Side-chain changes in a minibinder for an Activator of Hsp90 ATPase homologue domain

The starting design is a helical minibinder of 77 residues: PTIEEKVFKKLKKFQKRFPKLFKFAKKNYDSKDSEKKTLVQFFANGLYQLLIEDPEFKGKISFDEFVKILFKYLREQ

Its target is Activator of Hsp90 ATPase homologue 1/2-like C-terminal domain-containing protein: MTENLGELTITRELPAGPDAVFRAYVEPEQFVRFWGPVGTHVELDTVTIEPKVGGRYDSTMTIDATGDTFPLRSTITAFVPGELLVIREEGVGMSSSLAFKDLGDGRTEVVLHQTDVPEMFRGPEAEAGMNSSFDRLVEHLSAQR

Predicted starting complex, target first:
């Protein structure tokens, strides 16, 4: 039976300019500071990011409570430095679009727009997980001053 | 065998590989605690990624179908 896929959008204001915010998503040493929801982490040596269309966007999620690990495999499908990053998660097939808009005064608006989103990944729990990752990104960017 | 029976066989192998995580998921898959539900969701995603590495399953079962089978498996433990 056909999967019931949907979409969602989250908008956040971040305390850094768009080039700095964009770099956090594509530099492994920064990526590991925020990627994934509370209760998980990513080890730096598991990250492969090839910053180009068709490049890898791979990591390994570690579950804090058990130490178990799972691969996260994605492909970059759009790459415009400081403006747009789109990745497609392999298997599940969900696409995540991150658009970066300069708000001035060292602030950026990020719009996360996801498509082909399975039912499990829609709703309050999924949004809470994504917002916890954005909160970690805010903390990371704030500490970089 | 049905797709569900094939997935159950794989889940038994995954459970031997990830016993602590299956114990966690059995306890929490229907929890109202948002953090625990989020972890179960990532667990489900991780298992699905491992499942579809097998050509027998790639393109044969959607993530939502897999989640229903996984939760049935956990419930019947």
């Amino acid at each position: 039976m056909t999967e019931n896929l949907g979409e969602l959008t989250i908008t956040r204001e971040l305390p850094a300019g768009p080039d700095a915010v964009f770099r956090a998503y594509v530099e492994p040493e920064q990526f590991v500071r925020f990627w994934g929801p509370v209760g998980t982490h990513v080890e730096l040596d598991t990250v492969t990011i090839e910053p180009k269309v068709g490049g890898r966007y791979d990591s390994t999620m570690t579950i804090d409570a058990t130490g178990d690990t799972f691969p996260l495999r994605s492909t970059i499908t759009a790459f415009v430095p400081g403006e747009l990053l789109v990745i497609r998660e392999e298997g599940v097939g969900m696409s995540s679009s991150l658009a970066f808009k300069d708000l001035g005064d060292g602030r950026t608006e990020v719009v996360l727009h996801q498509t082909d989103v399975p039912e499990m990944f829609r709703g309050p729990e999924a949004e809470a997980g994504m917002n916890s990752s954005f909160d970690r990104l805010v903390e990371h960017l704030s500490a970089q001053r | 065998p049905t797709i569900e029976e094939k997935v159950f066989k794989k889940l038994k192998k995954f459970q031997k590989r990830f016993p602590k995580l299956f114990k966690f998921a059995k306890k929490n898959y229907d929890s109202k605690d948002s953090e625990k539900k989020t972890l179960v969701q990532f667990f489900a995603n991780g298992l699905y990624q491992l499942l579809i590495e097998d050509p027998e399953f790639k393109g044969k079962i959607s993530f939502d179908e897999f989640v229903k089978i996984l939760f049935k498996y956990l419930r019947e433990q």

The binder's third helix lies across target residues P37, F70, E89 and F121. Its second helix sits by the target's T66 and D68, and its fourth covers the target loop around M120. All structures and outcomes here are computed predictions, with no experimental test behind them. Each candidate is built on and compared with the reference, the best design so far.

Binder L21 rests on target I63, D68 and F70. How does L21A change binding? It leaves predicted binding about as it is. Alanine keeps only D68, adding a backbone hydrogen bond to it, so the leucine's bulk appears dispensable.

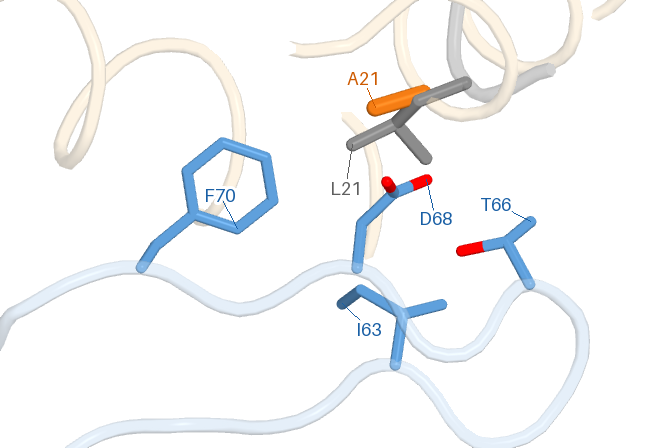
L21A near target I63, T66, D68 and F70, with the old side chain gray, the new one orange and target residues blue. Throughout, dashed lines are the polar contacts of just the one model drawn; a bond that most other predictions lack is treated as absent in the text.

Binder D64 touches target E3 and P118 and hydrogen-bonds to the backbone of E119. With D64E, does binding go down? No, it is predicted to hold steady. Glutamate keeps that bond and still puts a negative charge near E119, so the chemistry seems little altered.

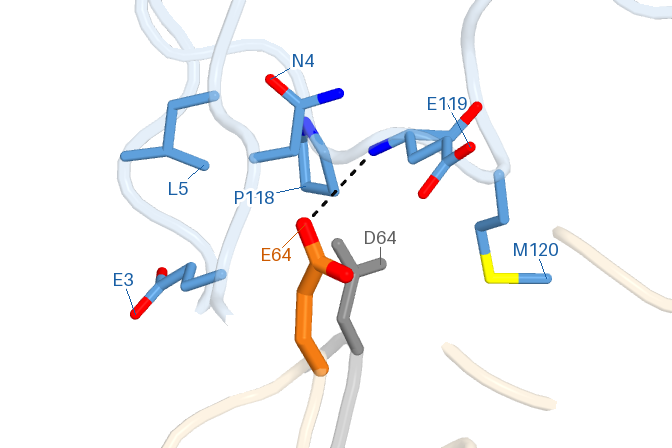
D64E near target E3, P118 and E119.

Binder F43 lies against target F70, which L47 only grazes. True or false: F43Y+L47K changes binding very little? False; predicted binding deteriorates sharply. The binder cannot be placed reliably, so there are no new contacts to interpret. Adding polarity and charge beside an aromatic patch may be the cause.

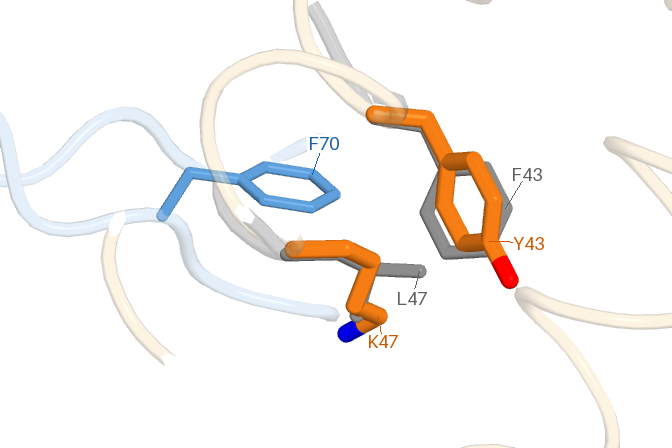
F43Y+L47K near target F70.

Binder N45 hydrogen-bonds to target E89 and touches F121, while L21 meets I63, D68 and F70. Does L21A+N45R give better affinity than the reference? Yes, better predicted affinity, and both changes are carried forward. R45 forms a salt bridge with E89 and reaches target L72, while A21 again holds D68. Since L21A alone is neutral, the gain probably comes from the longer polar side chain at 45.

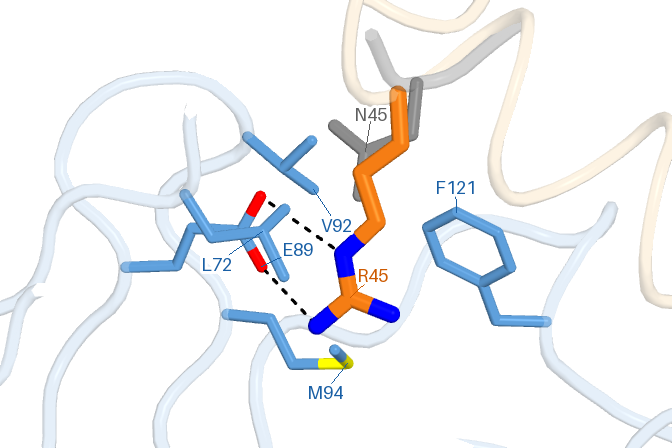
N45R near target L72, E89 and F121.

Binder V67 contacts target M120. What does V67F do to binding? Modelled binding stays much the same. Phenylalanine also meets M120, but binder A44 and F71 lose touch with it, perhaps cancelling any benefit of the larger ring.

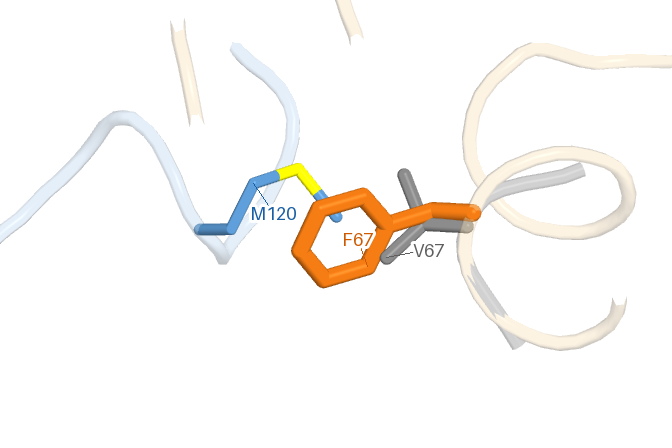
V67F near target M120.

Binder A44 sits against target M120, and L47 against target F70. If A44P+L47H is introduced, does binding go down? Yes, predicted binding drops. Both contacts survive, but binder F18 and F43 leave F70, and binder E53 loses a salt bridge to target R73. Proline may strain the helix, or histidine may be too polar here.

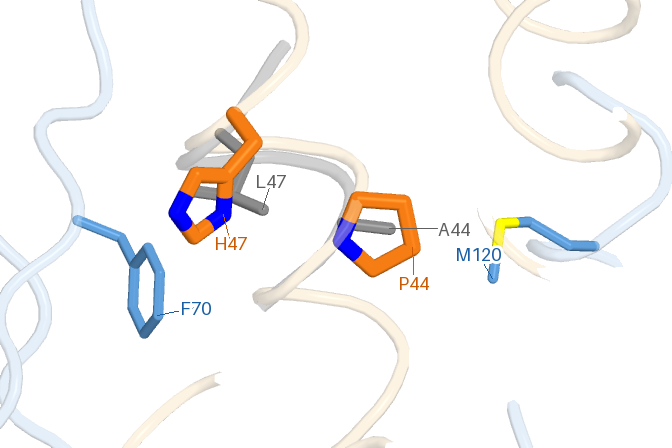
A44P+L47H near target F70 and M120.

Binder Q41 lies on target M120 and F121, hydrogen-bonding to the M120 backbone. True or false: Q41A changes binding very little? True, as computed. Alanine touches both residues without the hydrogen bond, which suggests that the bond adds little.

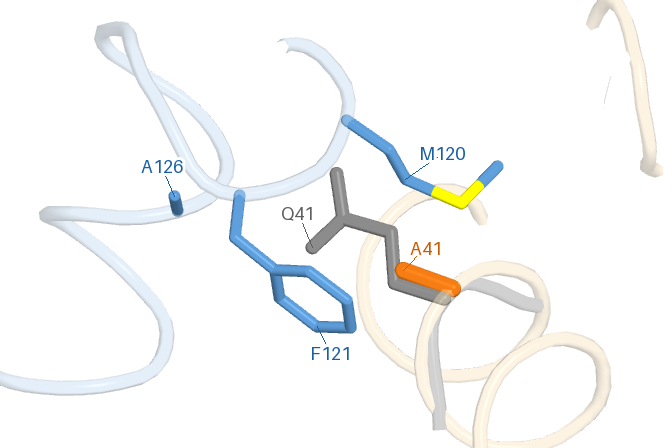
Q41A near target M120, F121 and A126.

Binder L47 and V67 meet target F70 and M120, respectively. Does L47I+V67P improve affinity? No, predicted affinity is far poorer. Both new residues keep those partners, though binder R45 no longer nestles against target E89. The contacts hardly explain so large a loss; proline may disrupt the fourth helix.

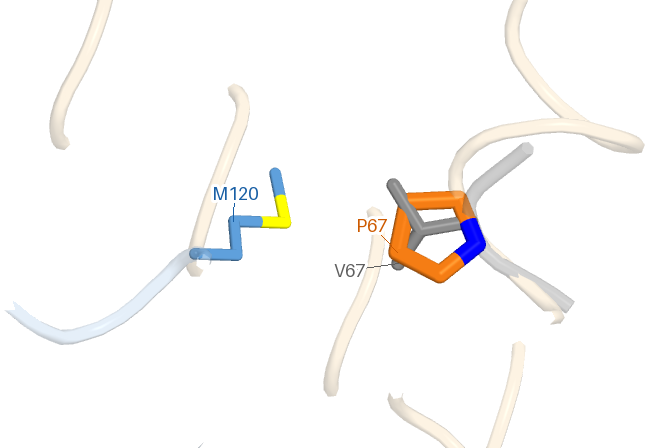
V67P near target M120.

Binder K37 forms a salt bridge with target E125, and D64 now hydrogen-bonds to the backbone of target N4. How does K37R+D64F affect binding? It erodes predicted binding. Arginine only brushes E125, and phenylalanine leans on target E3 without the hydrogen bond. Either lost polar interaction could contribute.

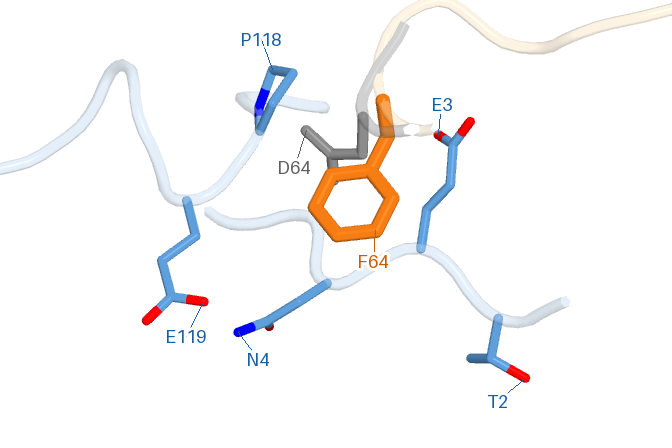
D64F near target E3, N4 and P118.

Binder F42 presses on target P37 and M61. With F42M, does binding fall? No, predicted binding rises greatly, and this candidate becomes the reference. Methionine touches the same residues, so its partners alone do not explain the gain. A flexible chain probably fits this hydrophobic spot better than a rigid ring.

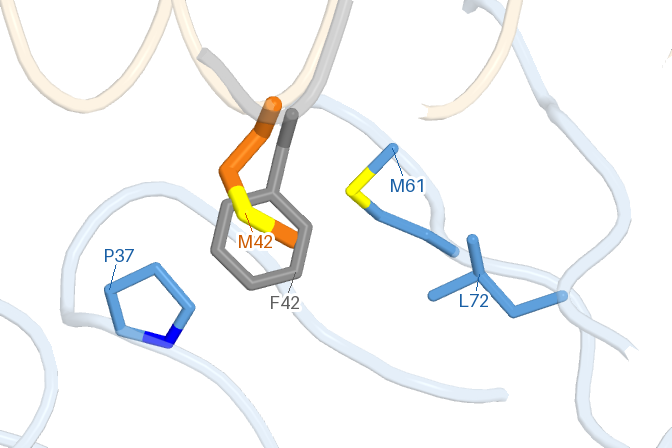
F42M near target P37, M61 and L72.

Binder K37 still pairs with target E125, while L47 skims target F70. True or false: K37L+L47H makes little difference? False; modelled binding is far weaker. Leucine touches E125 but cannot pair with its charge, histidine finds no stable partner, and binder F18, F43 and L50 all lose F70. The broken salt bridge and the loosened hydrophobic cluster are both plausible causes.

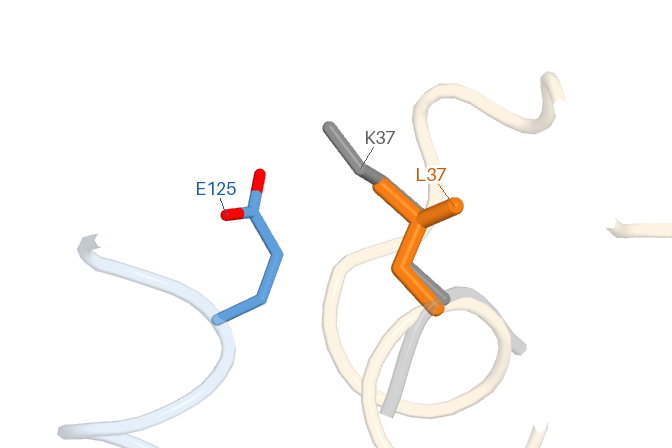
K37L near target E125.

Binder S62 scarcely reaches target E3, while D64 touches it and bonds to the backbone of target N4. Does S62D+D64A give better affinity? No, predicted affinity is about equal. A64 hydrogen-bonds to E3 through its backbone, and D62 now sits near that glutamate, so the charge repulsion may simply have moved.

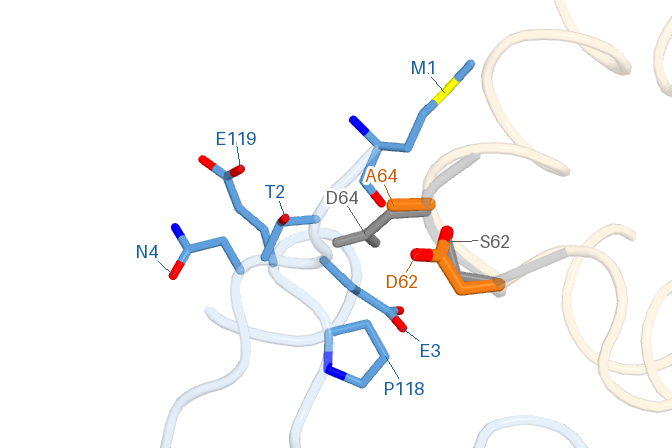
S62D+D64A near target E3, N4 and E119.

Binder F43 rests on target F70, and Y48 on target G91 and V92. How does F43I+Y48M change binding? It boosts predicted binding, and both changes join the reference. I43 keeps F70 and adds target I63, while M48 retains only G91. Binder A44, I52 and D64 also gain contacts, suggesting that the binder settles closer, though neither change can be credited alone.

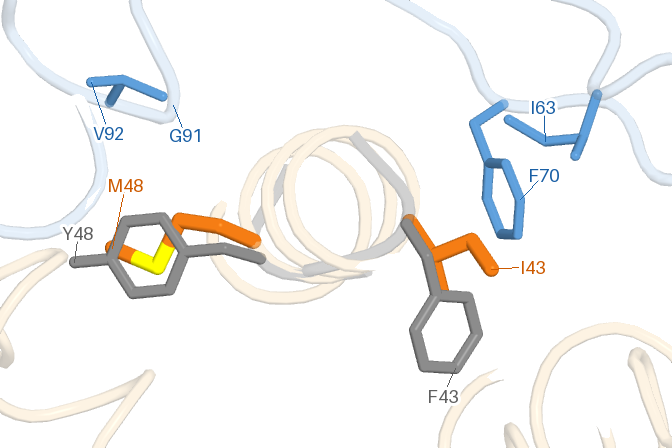
F43I+Y48M near target I63, F70, G91 and V92.

Binder R45 pairs with target E89 amid L72, V92 and F121, while E53 grazes target P71 and R73. With R45Q+E53D, does binding go down? No, it holds steady in the prediction. Glutamine keeps the hydrophobic neighbours and hydrogen-bonds to E89, and D53 forms a salt bridge with R73. Reach may matter more than charge at 45, unless the new bridge masks a loss.

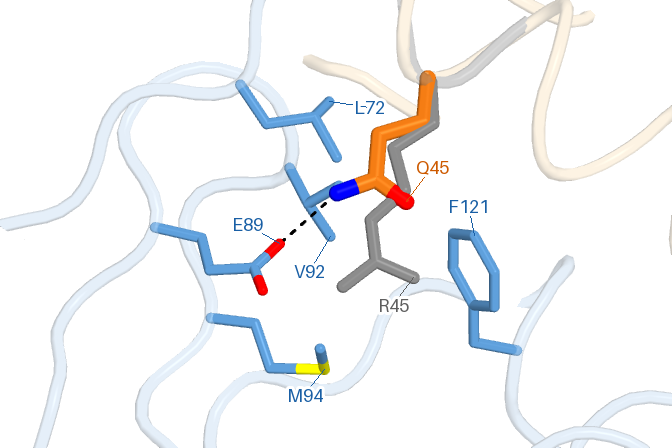
R45Q near target L72, E89, V92 and F121.

Binder I43 touches target I63 and F70, and binder F63 sits among target V92, P118, M120 and F121. True or false: I43M+F63L barely alters binding? False; predicted binding deteriorates. M43 loses target I63, and L63 trades M120 for target M94, while binder Q41 and A44 also stop resting on M120. Poorer packing at either site could be responsible.

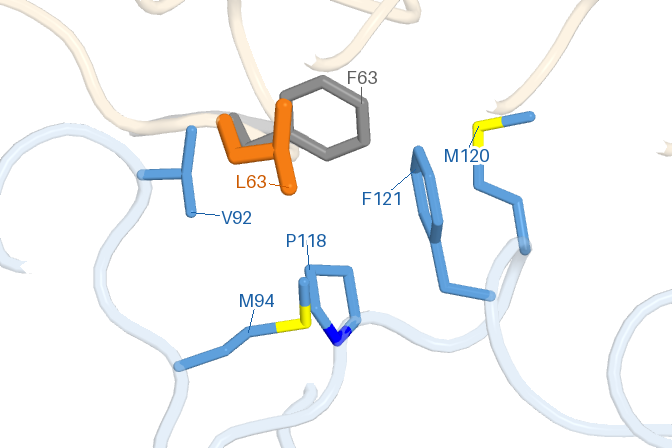
F63L near target V92, M94, P118, M120 and F121.

Binder K20 touches target T66, while D64 meets target P118 and bonds to the E119 backbone. Does K20Q+D64M improve affinity? No, computed affinity is about equal. Q20 keeps T66, and M64 lies against target E3, P118 and M120, perhaps making up in packing for the lost hydrogen bond.

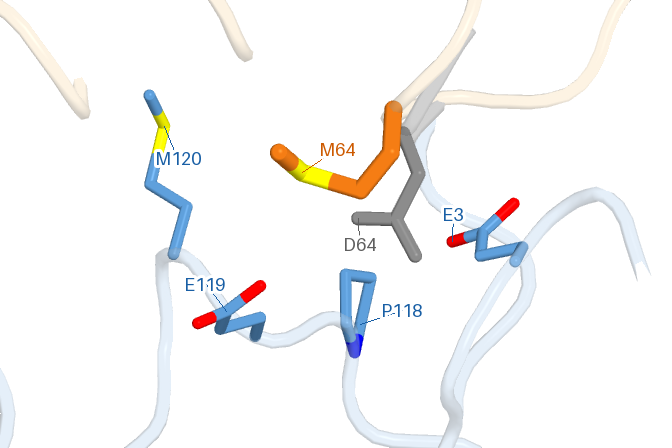
D64M near target E3, P118, E119 and M120.

Binder F18 contacts target D68 and F70, and L47 also meets F70. What does F18W+L47W do to binding? It severely weakens predicted binding. W18 keeps its partners and bonds to the backbone of target T69, but W47 leaves F70, as does binder L50. The bulky rings probably crowd this cluster.

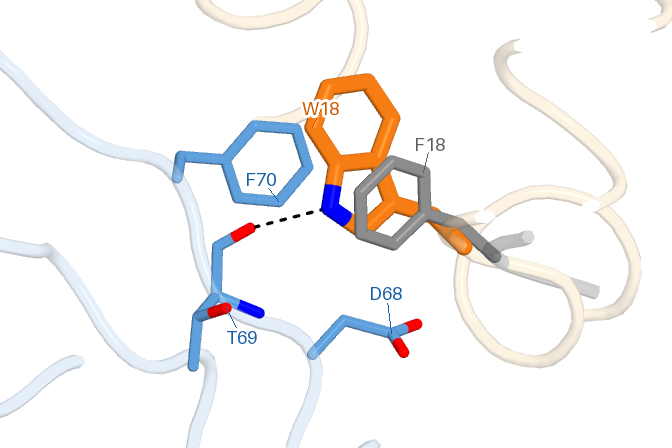
F18W near target D68, T69 and F70.

Binder S34 lightly touches target E125, and Q41 lies on target M120 and F121, bonding to the M120 backbone. With S34G+Q41Y, does binding drop? No, it is expected to hold steady. Glycine remains at the margin and tyrosine covers the same pair without the hydrogen bond, which again looks optional.

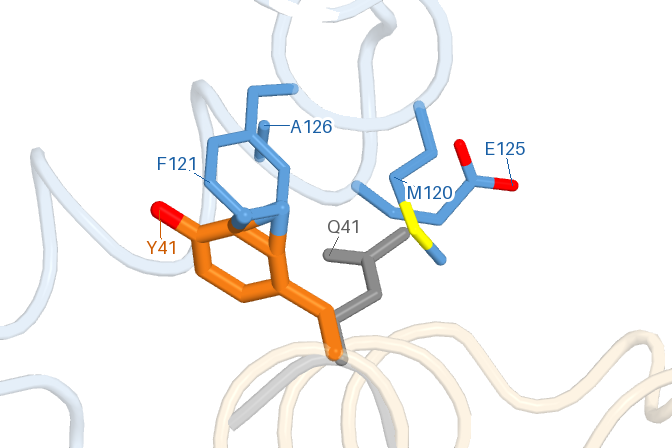
Q41Y near target M120, F121 and E125.

The best design overall carries L21A+F42M+F43I+N45R+Y48M and is predicted to bind far better than the start, with a confidently modelled interface: PTIEEKVFKKLKKFQKRFPKAFKFAKKNYDSKDSEKKTLVQMIARGLMQLLIEDPEFKGKISFDEFVKILFKYLREQ

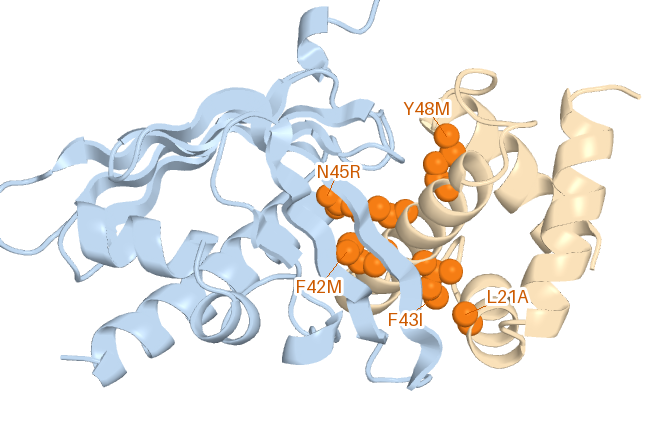
The final complex, with the target pale blue, the binder pale orange and side chains that differ from the start as orange spheres.

Against this target, the predictions favor a third helix with well-fitted hydrophobic side chains. The clearest preference is methionine over phenylalanine at binder position 42, facing target P37 and M61. Isoleucine at 43 and methionine at 48 are favored as a pair, and position 45 suits a long polar side chain that reaches target L72 while bonding to E89. On the evidence of paired changes, it also seems best to keep binder L47 by target F70, binder F63 against the target's M120 loop, and binder K37 opposite target E125.

Binder positions 20, 21, 34, 41 and 62 accept the changes tried, and 64 accepts most. The predictions weigh against proline in the interface helices and against charged, polar or very bulky residues at 47, although each appears only alongside another change.